# Side-chain substitutions in a minibinder for a Legionella phosphoesterase domain protein

The target was the Swiss Army Knife 2H phosphoesterase domain-containing protein from Legionella, and the sequence used may represent a single domain of it. The site spanned strands, adjoining loops and helical segments, with exposed aromatic and aliphatic side chains among polar ones. All structures and outcomes described here were predicted by a model, and none was measured experimentally.

Target sequence: MKTPIITPLKTPKLMEIAAELPLQGTLAMSTNKLVYLDIDNDYIYRLYPLLDLPLIKKPDYFNSGGIGAHISIIYPEEHESLIINQLGNCYYFTVQNFVSAQFEHKTYYALLVKSFPLLQLRQRYGLPDYLNFKGYKISFHITIAKSVQLNC

Starting binder sequence: SELDALLAEASQIYGFDFSEYRGRPTEEQLEKLFDLLAEYYAEQHDRRKLREADDAAERYFRALQQ

The binder was a helical protein of 66 residues. In helix 2, its Glu31 formed a salt bridge with target Arg124, while Ala38 and Ala42 lay against target Tyr92 and Gln24, respectively. Helix 3 ran from target Ala19 and Leu23, past Tyr92 and Phe116, to salt bridges with Lys114 and Asp129. Each trial modified the parent sequence, meaning the best design at that point, and was compared with it. Substituted residues always belong to the binder.

## Helix 3 and the adjacent helix 2

In trial 1, with proline installed in place of Arg47, the design was predicted to be a far inferior binder. Arg47, near the start of helix 3, had rested against target Ala19 and Leu23, and the variant could not be placed reliably on the target. Proline has little reach and constrains the backbone, either of which may have unsettled this end of the helix.

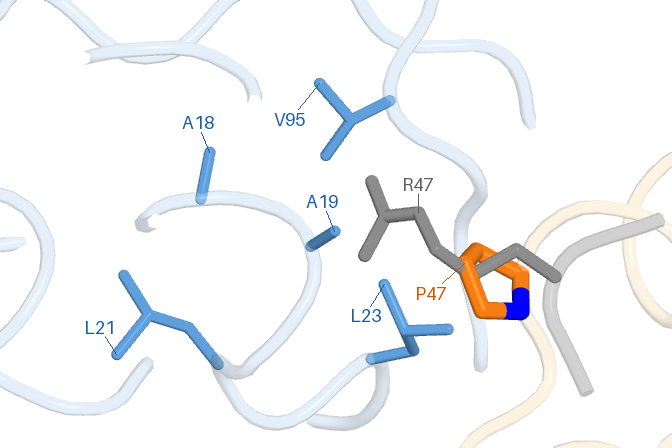
Proline in place of Arg47, overlaid on the earlier pose near target Ala19 and Leu23, with the old side chain in gray, the new one in orange and target residues in blue. These views use one predicted model apiece and draw its polar contacts as dashes; the description keeps to bonds found in a majority of the models.

In trial 2, the computed effect of glutamate in place of Lys32 on affinity was strongly detrimental. This helix 2 lysine had made no consistent contact with the target, yet the variant had no dependable binding mode. The contacts did not explain the result, although reversing a charge in an already acidic helix might have affected the binder itself.

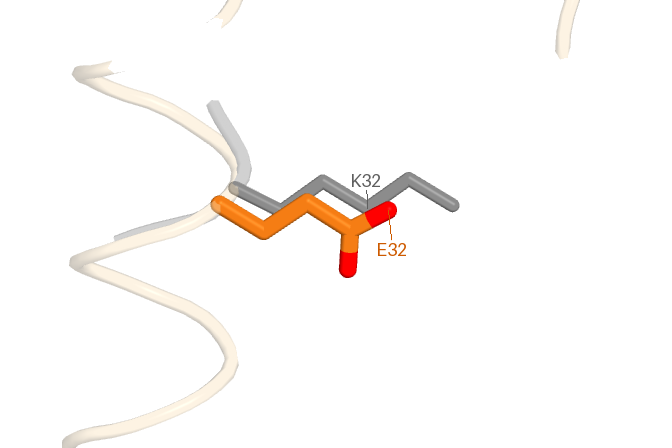
Glutamate in place of Lys32, with no target residue near enough to be drawn.

According to the model, aspartate in place of Glu58 (trial 3) probably lowered affinity by a large margin. Glu58, in helix 3, had formed a salt bridge with target Lys114 and leaned against Phe116, whereas the variant's position was uncertain. Aspartate keeps the charge but is one methylene shorter, suggesting that reach mattered here.

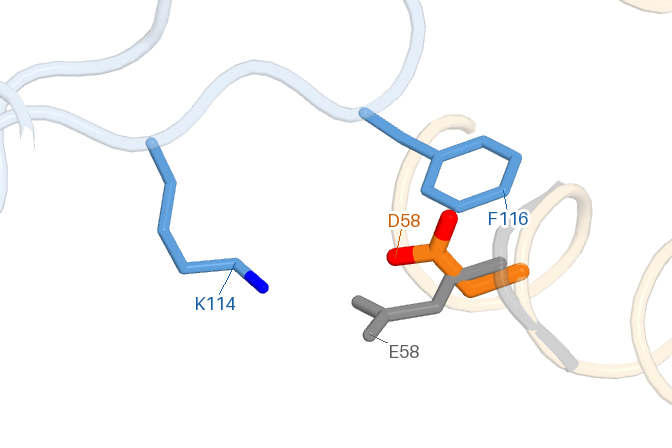
Aspartate in place of Glu58, overlaid on the earlier pose with target Lys114 and Phe116.

Lysine in place of Glu58 (trial 4) left predicted affinity greatly diminished relative to the parent sequence. No reliable complex emerged. Lysine is long enough, but it would set a positive charge beside target Lys114, presumably turning attraction into repulsion.

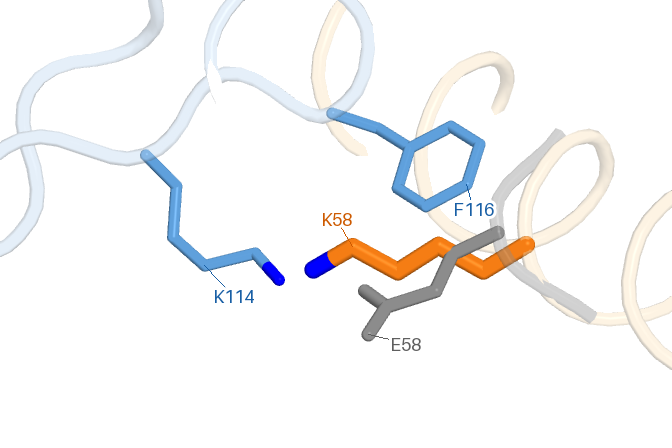
Lysine in place of Glu58, overlaid on the earlier pose with target Lys114 and Phe116.

Introduced into the parent sequence in trial 5, leucine in place of Asp54 produced a large loss in modelled binding. From the middle of helix 3, Asp54 had touched target Tyr92, Ser115 and Phe116, hydrogen bonding to Tyr92 and to the Phe116 backbone. The variant could not be docked with confidence. Leucine is branched like aspartate but bulkier and unable to accept hydrogen bonds, so it probably left a target backbone group without a partner.

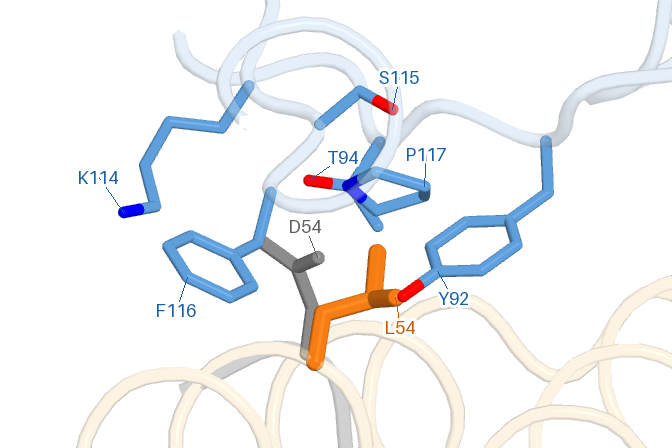
Leucine in place of Asp54, overlaid on the earlier pose with target Tyr92, Ser115 and Phe116.

With valine in place of Ala38 (trial 6), the design was expected to bind far less well. The alanine methyl group in helix 2 had sat against target Tyr92, and the variant's orientation was left unresolved. A branched side chain may have been too large for so close an approach, and valine is also less favorable in a helix. None of the substitutions so far was retained.

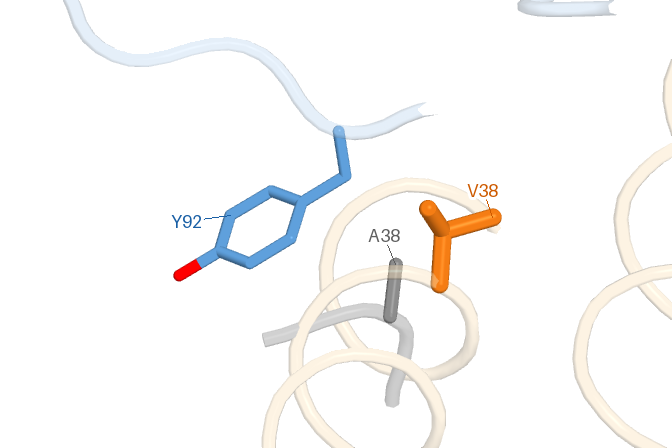
Valine in place of Ala38, beside target Tyr92.

## Outlying positions and the edges of the site

Trial 7 combined aspartate in place of Ala8 with valine in place of Tyr60, and the predicted effect on affinity was beneficial. Neither position, in helices 1 and 3 respectively, contacted the target consistently before or afterward. The contacts therefore offered no explanation, and neither substitution could be credited alone. Both were carried forward.

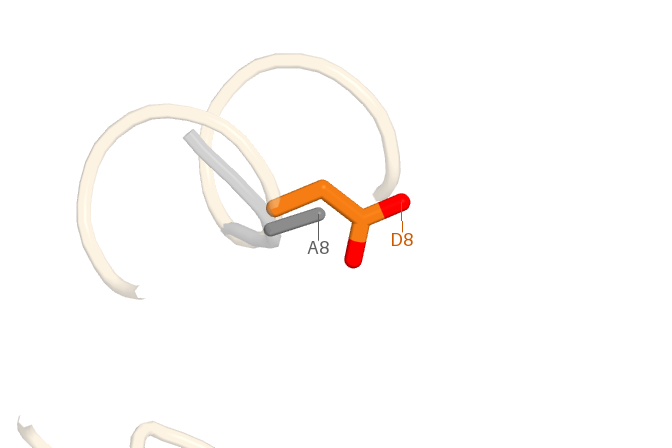
Aspartate in place of Ala8, with the old binder overlaid on the new pose and no target residue near enough to be drawn.

In trial 8, methionine in place of Phe61 probably reduced affinity sharply, by the model's estimate. In the new parent sequence, this helix 3 ring had nestled against target Phe116, Gln120 and Gln123. The variant had no well-defined placement. Methionine is hydrophobic but narrow and flexible, and it may have been a poor replacement for a broad aromatic face.

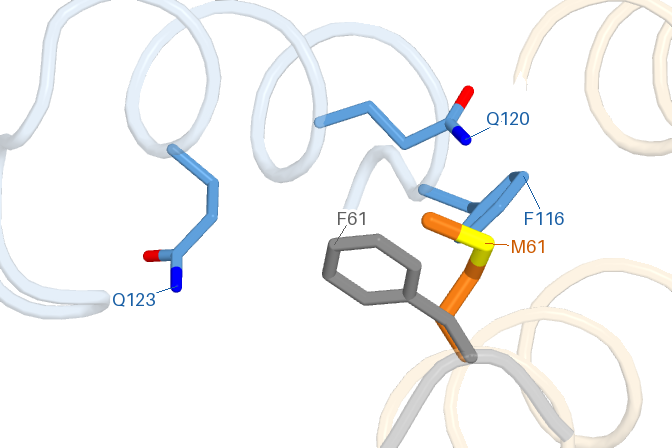
Methionine in place of Phe61, overlaid on the earlier pose with target Phe116, Gln120 and Gln123.

With aspartate in place of Ala42 (trial 9), computed affinity fell far below that of the parent sequence. Ala42, in helix 2, by then lay against target Tyr92, and the model could not settle on a complex for the variant. Shielding a carboxylate from water beside an aromatic ring is costly, which could account for the loss.

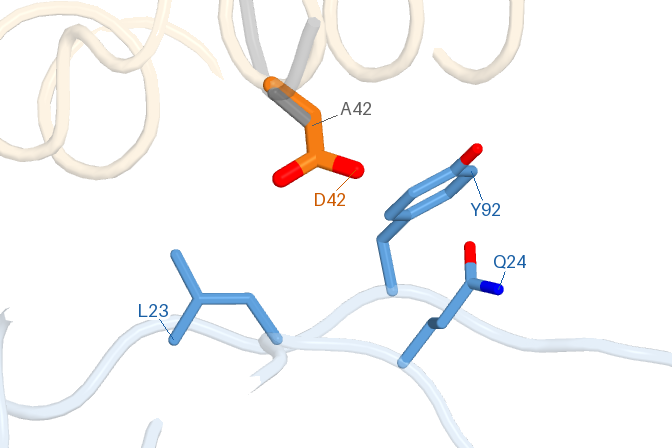
Aspartate in place of Ala42, overlaid on the earlier pose with target Leu23, Gln24 and Tyr92.

Introduced together in trial 10, methionine in place of Glu27 and leucine in place of Glu58 produced a large loss in predicted binding. Glu27, early in helix 2, had hydrogen bonded through its backbone to target Gln120, while Glu58 had paired with Lys114 and touched Leu119. The variant was not reliably positioned. Removal of the salt bridge was a plausible cause, given trials 3 and 4, but a contribution from the methionine could not be excluded.

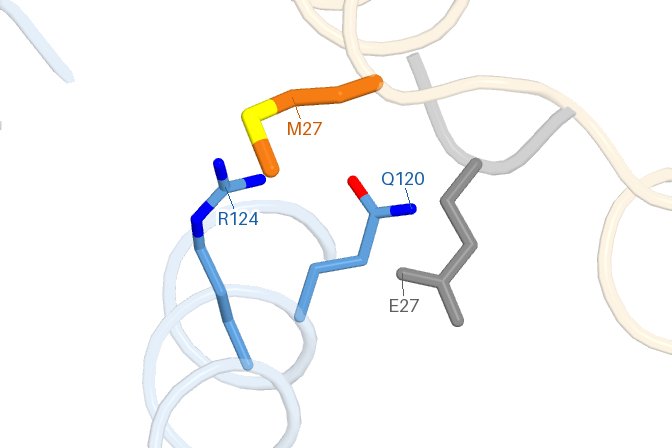
Methionine in place of Glu27, overlaid on the earlier pose with target Gln120 and Arg124.

With aspartate in place of Glu27 and tryptophan in place of Phe61 (trial 11), the design was predicted to be a superior binder. Asp27 preserved the backbone hydrogen bond to target Gln120. Trp61 kept the contacts with target Phe116, Gln120 and Gln123 and also reached Leu119. The larger ring may have covered this patch more fully, although the two substitutions were not tested separately. Both entered the parent sequence.

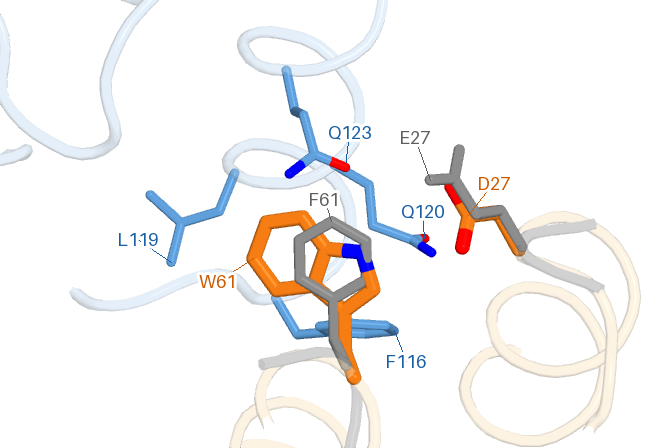
Tryptophan in place of Phe61 and aspartate in place of Glu27, with target Phe116, Leu119, Gln120 and Gln123.

## Around target Tyr92 and Phe116, and helix 1

In trial 12, the modelled effect of glutamate in place of Asp54 on affinity was detrimental. Glu54 kept the contacts with target Ser115 and Phe116, including the hydrogen bond to the Phe116 backbone. It also touched Lys114 and added hydrogen bonds to Thr94 and the Ser115 backbone. Elsewhere, binder Leu50 lost contact with target Leu23, while binder Arg47 reached Leu23 and hydrogen bonded to the Leu21 backbone. The longer side chain may have shifted helix 3, at a cost that the added bonds did not repay. Asp54 was kept.

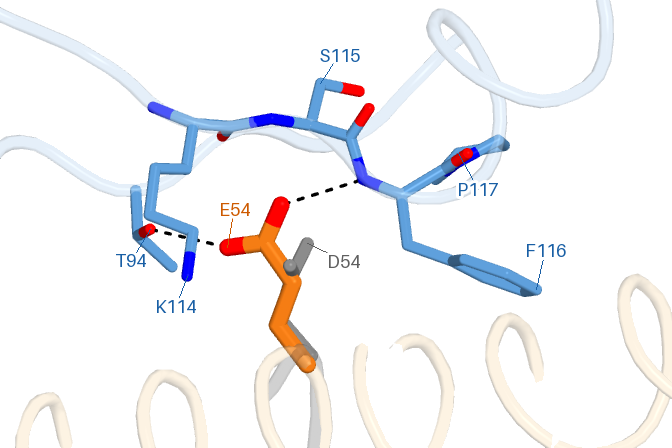
Glutamate in place of Asp54, with target Thr94, Lys114, Ser115 and Phe116.

According to the model, methionine in place of Asp35 (trial 13) probably increased affinity. The helix 2 aspartate had only grazed target Tyr92, whereas methionine lay against it, and binder Arg47 gained a contact with target Leu23. A flexible, nonpolar side chain likely suited the aromatic ring better than a short, charged one. Met35 was carried forward.

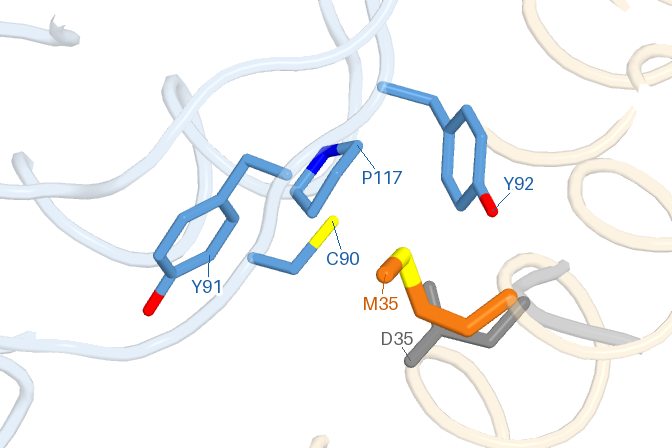
Methionine in place of Asp35, with target Tyr91, Tyr92 and Pro117.

Tryptophan in place of Glu31 (trial 14) left predicted affinity much diminished. In the parent sequence, this helix 2 glutamate had only brushed target Tyr91, Phe116, Pro117 and Gln120. Tryptophan rested on Gln120, binder Met35 reached target Phe116, and binder His45 touched target Glu20 and hydrogen bonded to the Ala19 backbone. However, binder Asp27, Glu28 and Leu30 lost their respective interactions with target Gln120, Arg124 and Phe116. The bulky ring appeared to have pried the start of helix 2 away from the target, and it was not retained.

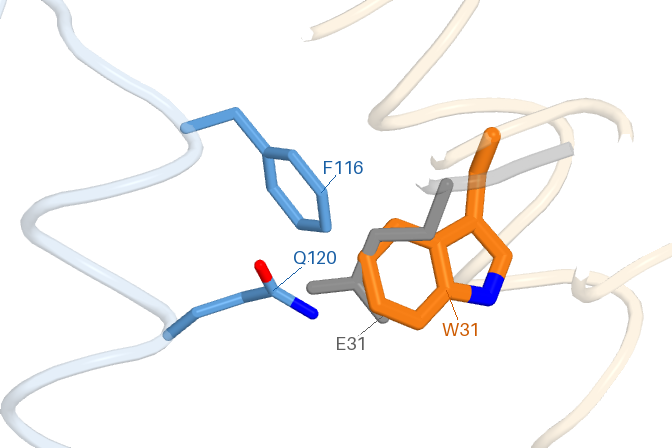
Tryptophan in place of Glu31, with target Phe116 and Gln120 and the old binder overlaid on the new pose.

Introduced in trial 15, methionine in place of Glu9 produced essentially no net change in computed binding. Neither side chain at this helix 1 position engaged the target consistently, so the new hydrophobic group presumably had nothing to bind. The parent sequence stayed as it was.

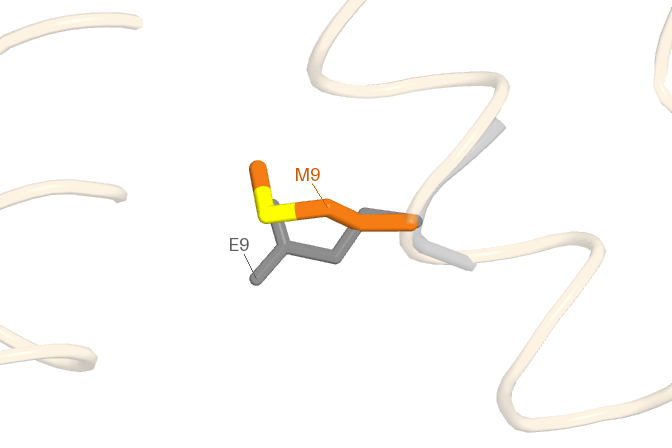
Methionine in place of Glu9, with no target residue near enough to be drawn.

With valine in place of Ala42 (trial 16), the design was expected to be a better binder. Both residues contacted target Tyr92, but valine offered more nonpolar surface. Together with trial 9, this suggested that position 42 favored a hydrophobic group and had room that position 38 lacked. Val42 was adopted.

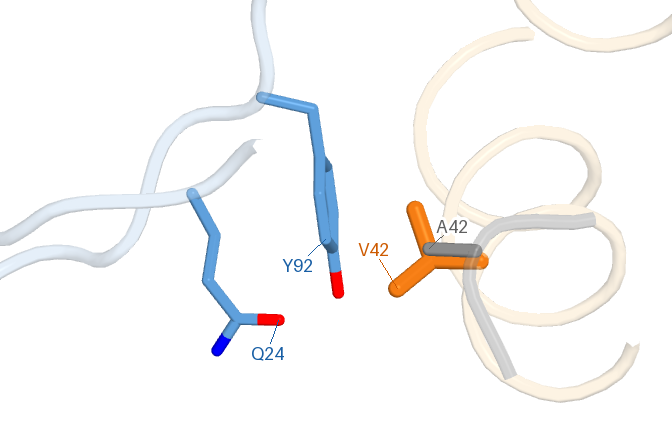
Valine in place of Ala42, with target Gln24 and Tyr92.

## Charged positions along the interface

In trial 17, the predicted effect of proline in place of Glu58 on affinity was severely detrimental. Glu58 had still paired with target Lys114 and touched Leu119, and no trustworthy complex was obtained without it. Besides removing the charge, proline probably distorted helix 3, since it cannot donate a backbone hydrogen bond. It was discarded.

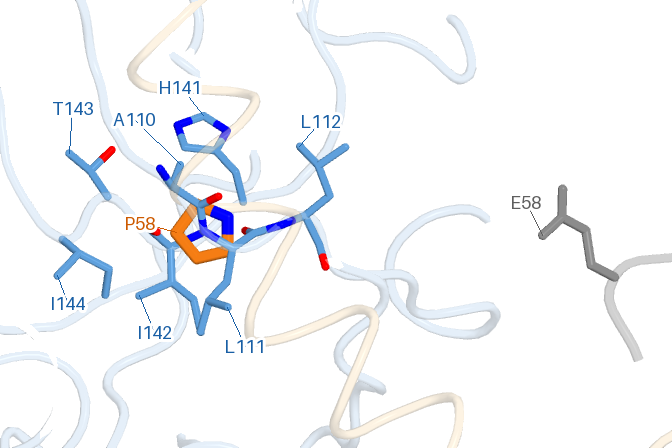
Proline in place of Glu58, overlaid on the earlier pose with target residues including Leu111, Leu112, His141 and Ile142.

By the model's estimate, histidine in place of Arg47 (trial 18) probably did not alter affinity. Arginine had lain against target Ala19, and histidine lay against Leu23 instead. One nonpolar contact seemingly replaced another, suggesting that the loss with proline in trial 1 reflected its shape or backbone constraint more than the missing charge. Arg47 remained.

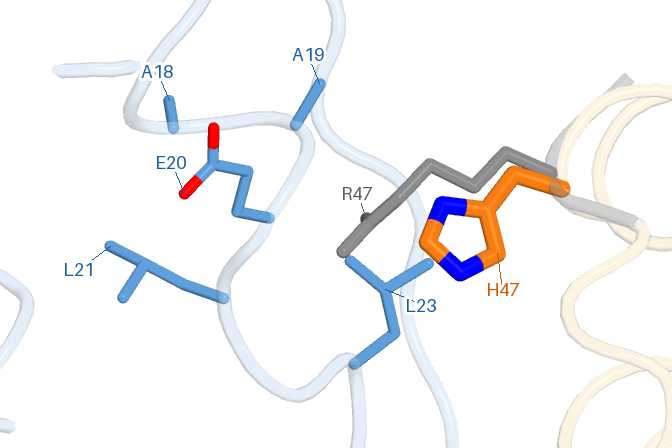
Histidine in place of Arg47, with target Ala19, Leu21 and Leu23.

With lysine in place of Glu39 (trial 19), predicted affinity stayed about level with that of the parent sequence. Both side chains in helix 2 made only glancing contact with target Tyr92, which may explain why reversing the charge mattered little. The substitution was not adopted.

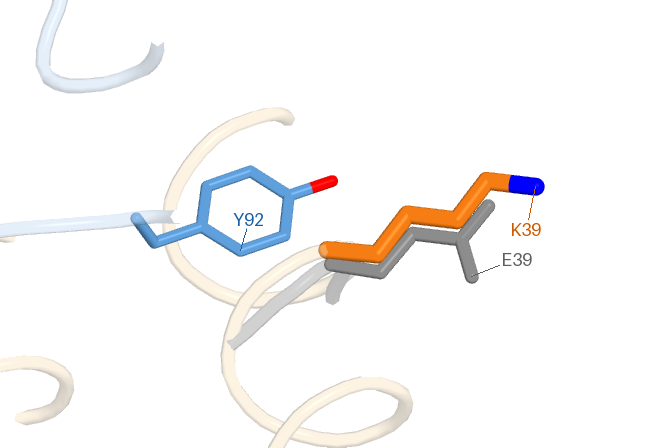
Lysine in place of Glu39, beside target Tyr92.

## The resulting interface and the target's preferences

The best design was that of trial 16, carrying Asp8, Asp27, Met35, Val42, Val60 and Trp61. It was predicted to bind far better than the starting design, and its interface was modelled with confidence.

Final binder sequence: SELDALLDEASQIYGFDFSEYRGRPTDEQLEKLFMLLAEYYVEQHDRRKLREADDAAERVWRALQQ

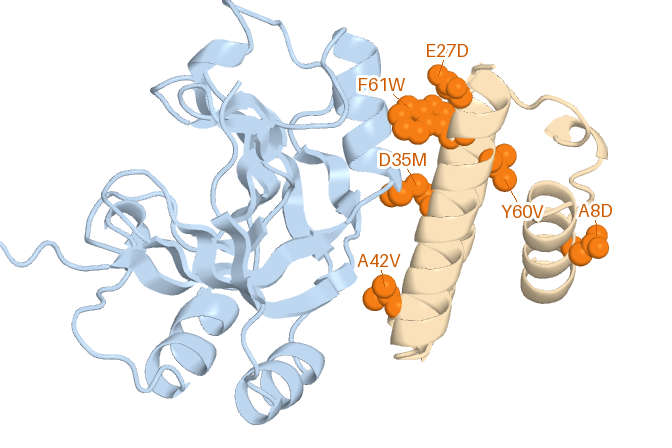
The final complex, with the target in pale blue, the binder in pale orange and side chains that differ from the starting design as orange spheres.

The predictions favored nonpolar cover for target Tyr92, Phe116 and Pro117. Around Tyr92, this meant a small alanine at binder position 38, a somewhat larger valine at 42 and a flexible methionine at 35. Binder Leu30, Phe34 and Ala57 surrounded Phe116, although they were never varied. Position 61 appeared to need an aromatic ring, and the final tryptophan, introduced alongside Asp27, spanned target Phe116, Leu119, Gln120 and Gln123 and hydrogen bonded to Gln123.

Among polar contacts, the model favored acids of particular lengths: aspartate at position 54 for the backbone of target Phe116, and glutamate at 58 for Lys114. Untested supporting contacts joined binder Asp55 to Lys114, Arg62 to Asp129, Arg51 to Gln96, and Leu50 to Leu23 and Thr94. Positions 9, 39 and 47 each tolerated a different side chain.

The predictions argued against proline at positions 47 and 58, added bulk at 31 and 38, a negative charge at 32 or 42, methionine at 61, and every tested replacement of Asp54 or Glu58. Overall, they favored closely fitting hydrophobic side chains around the target's aromatic rings, with these two acids left in place.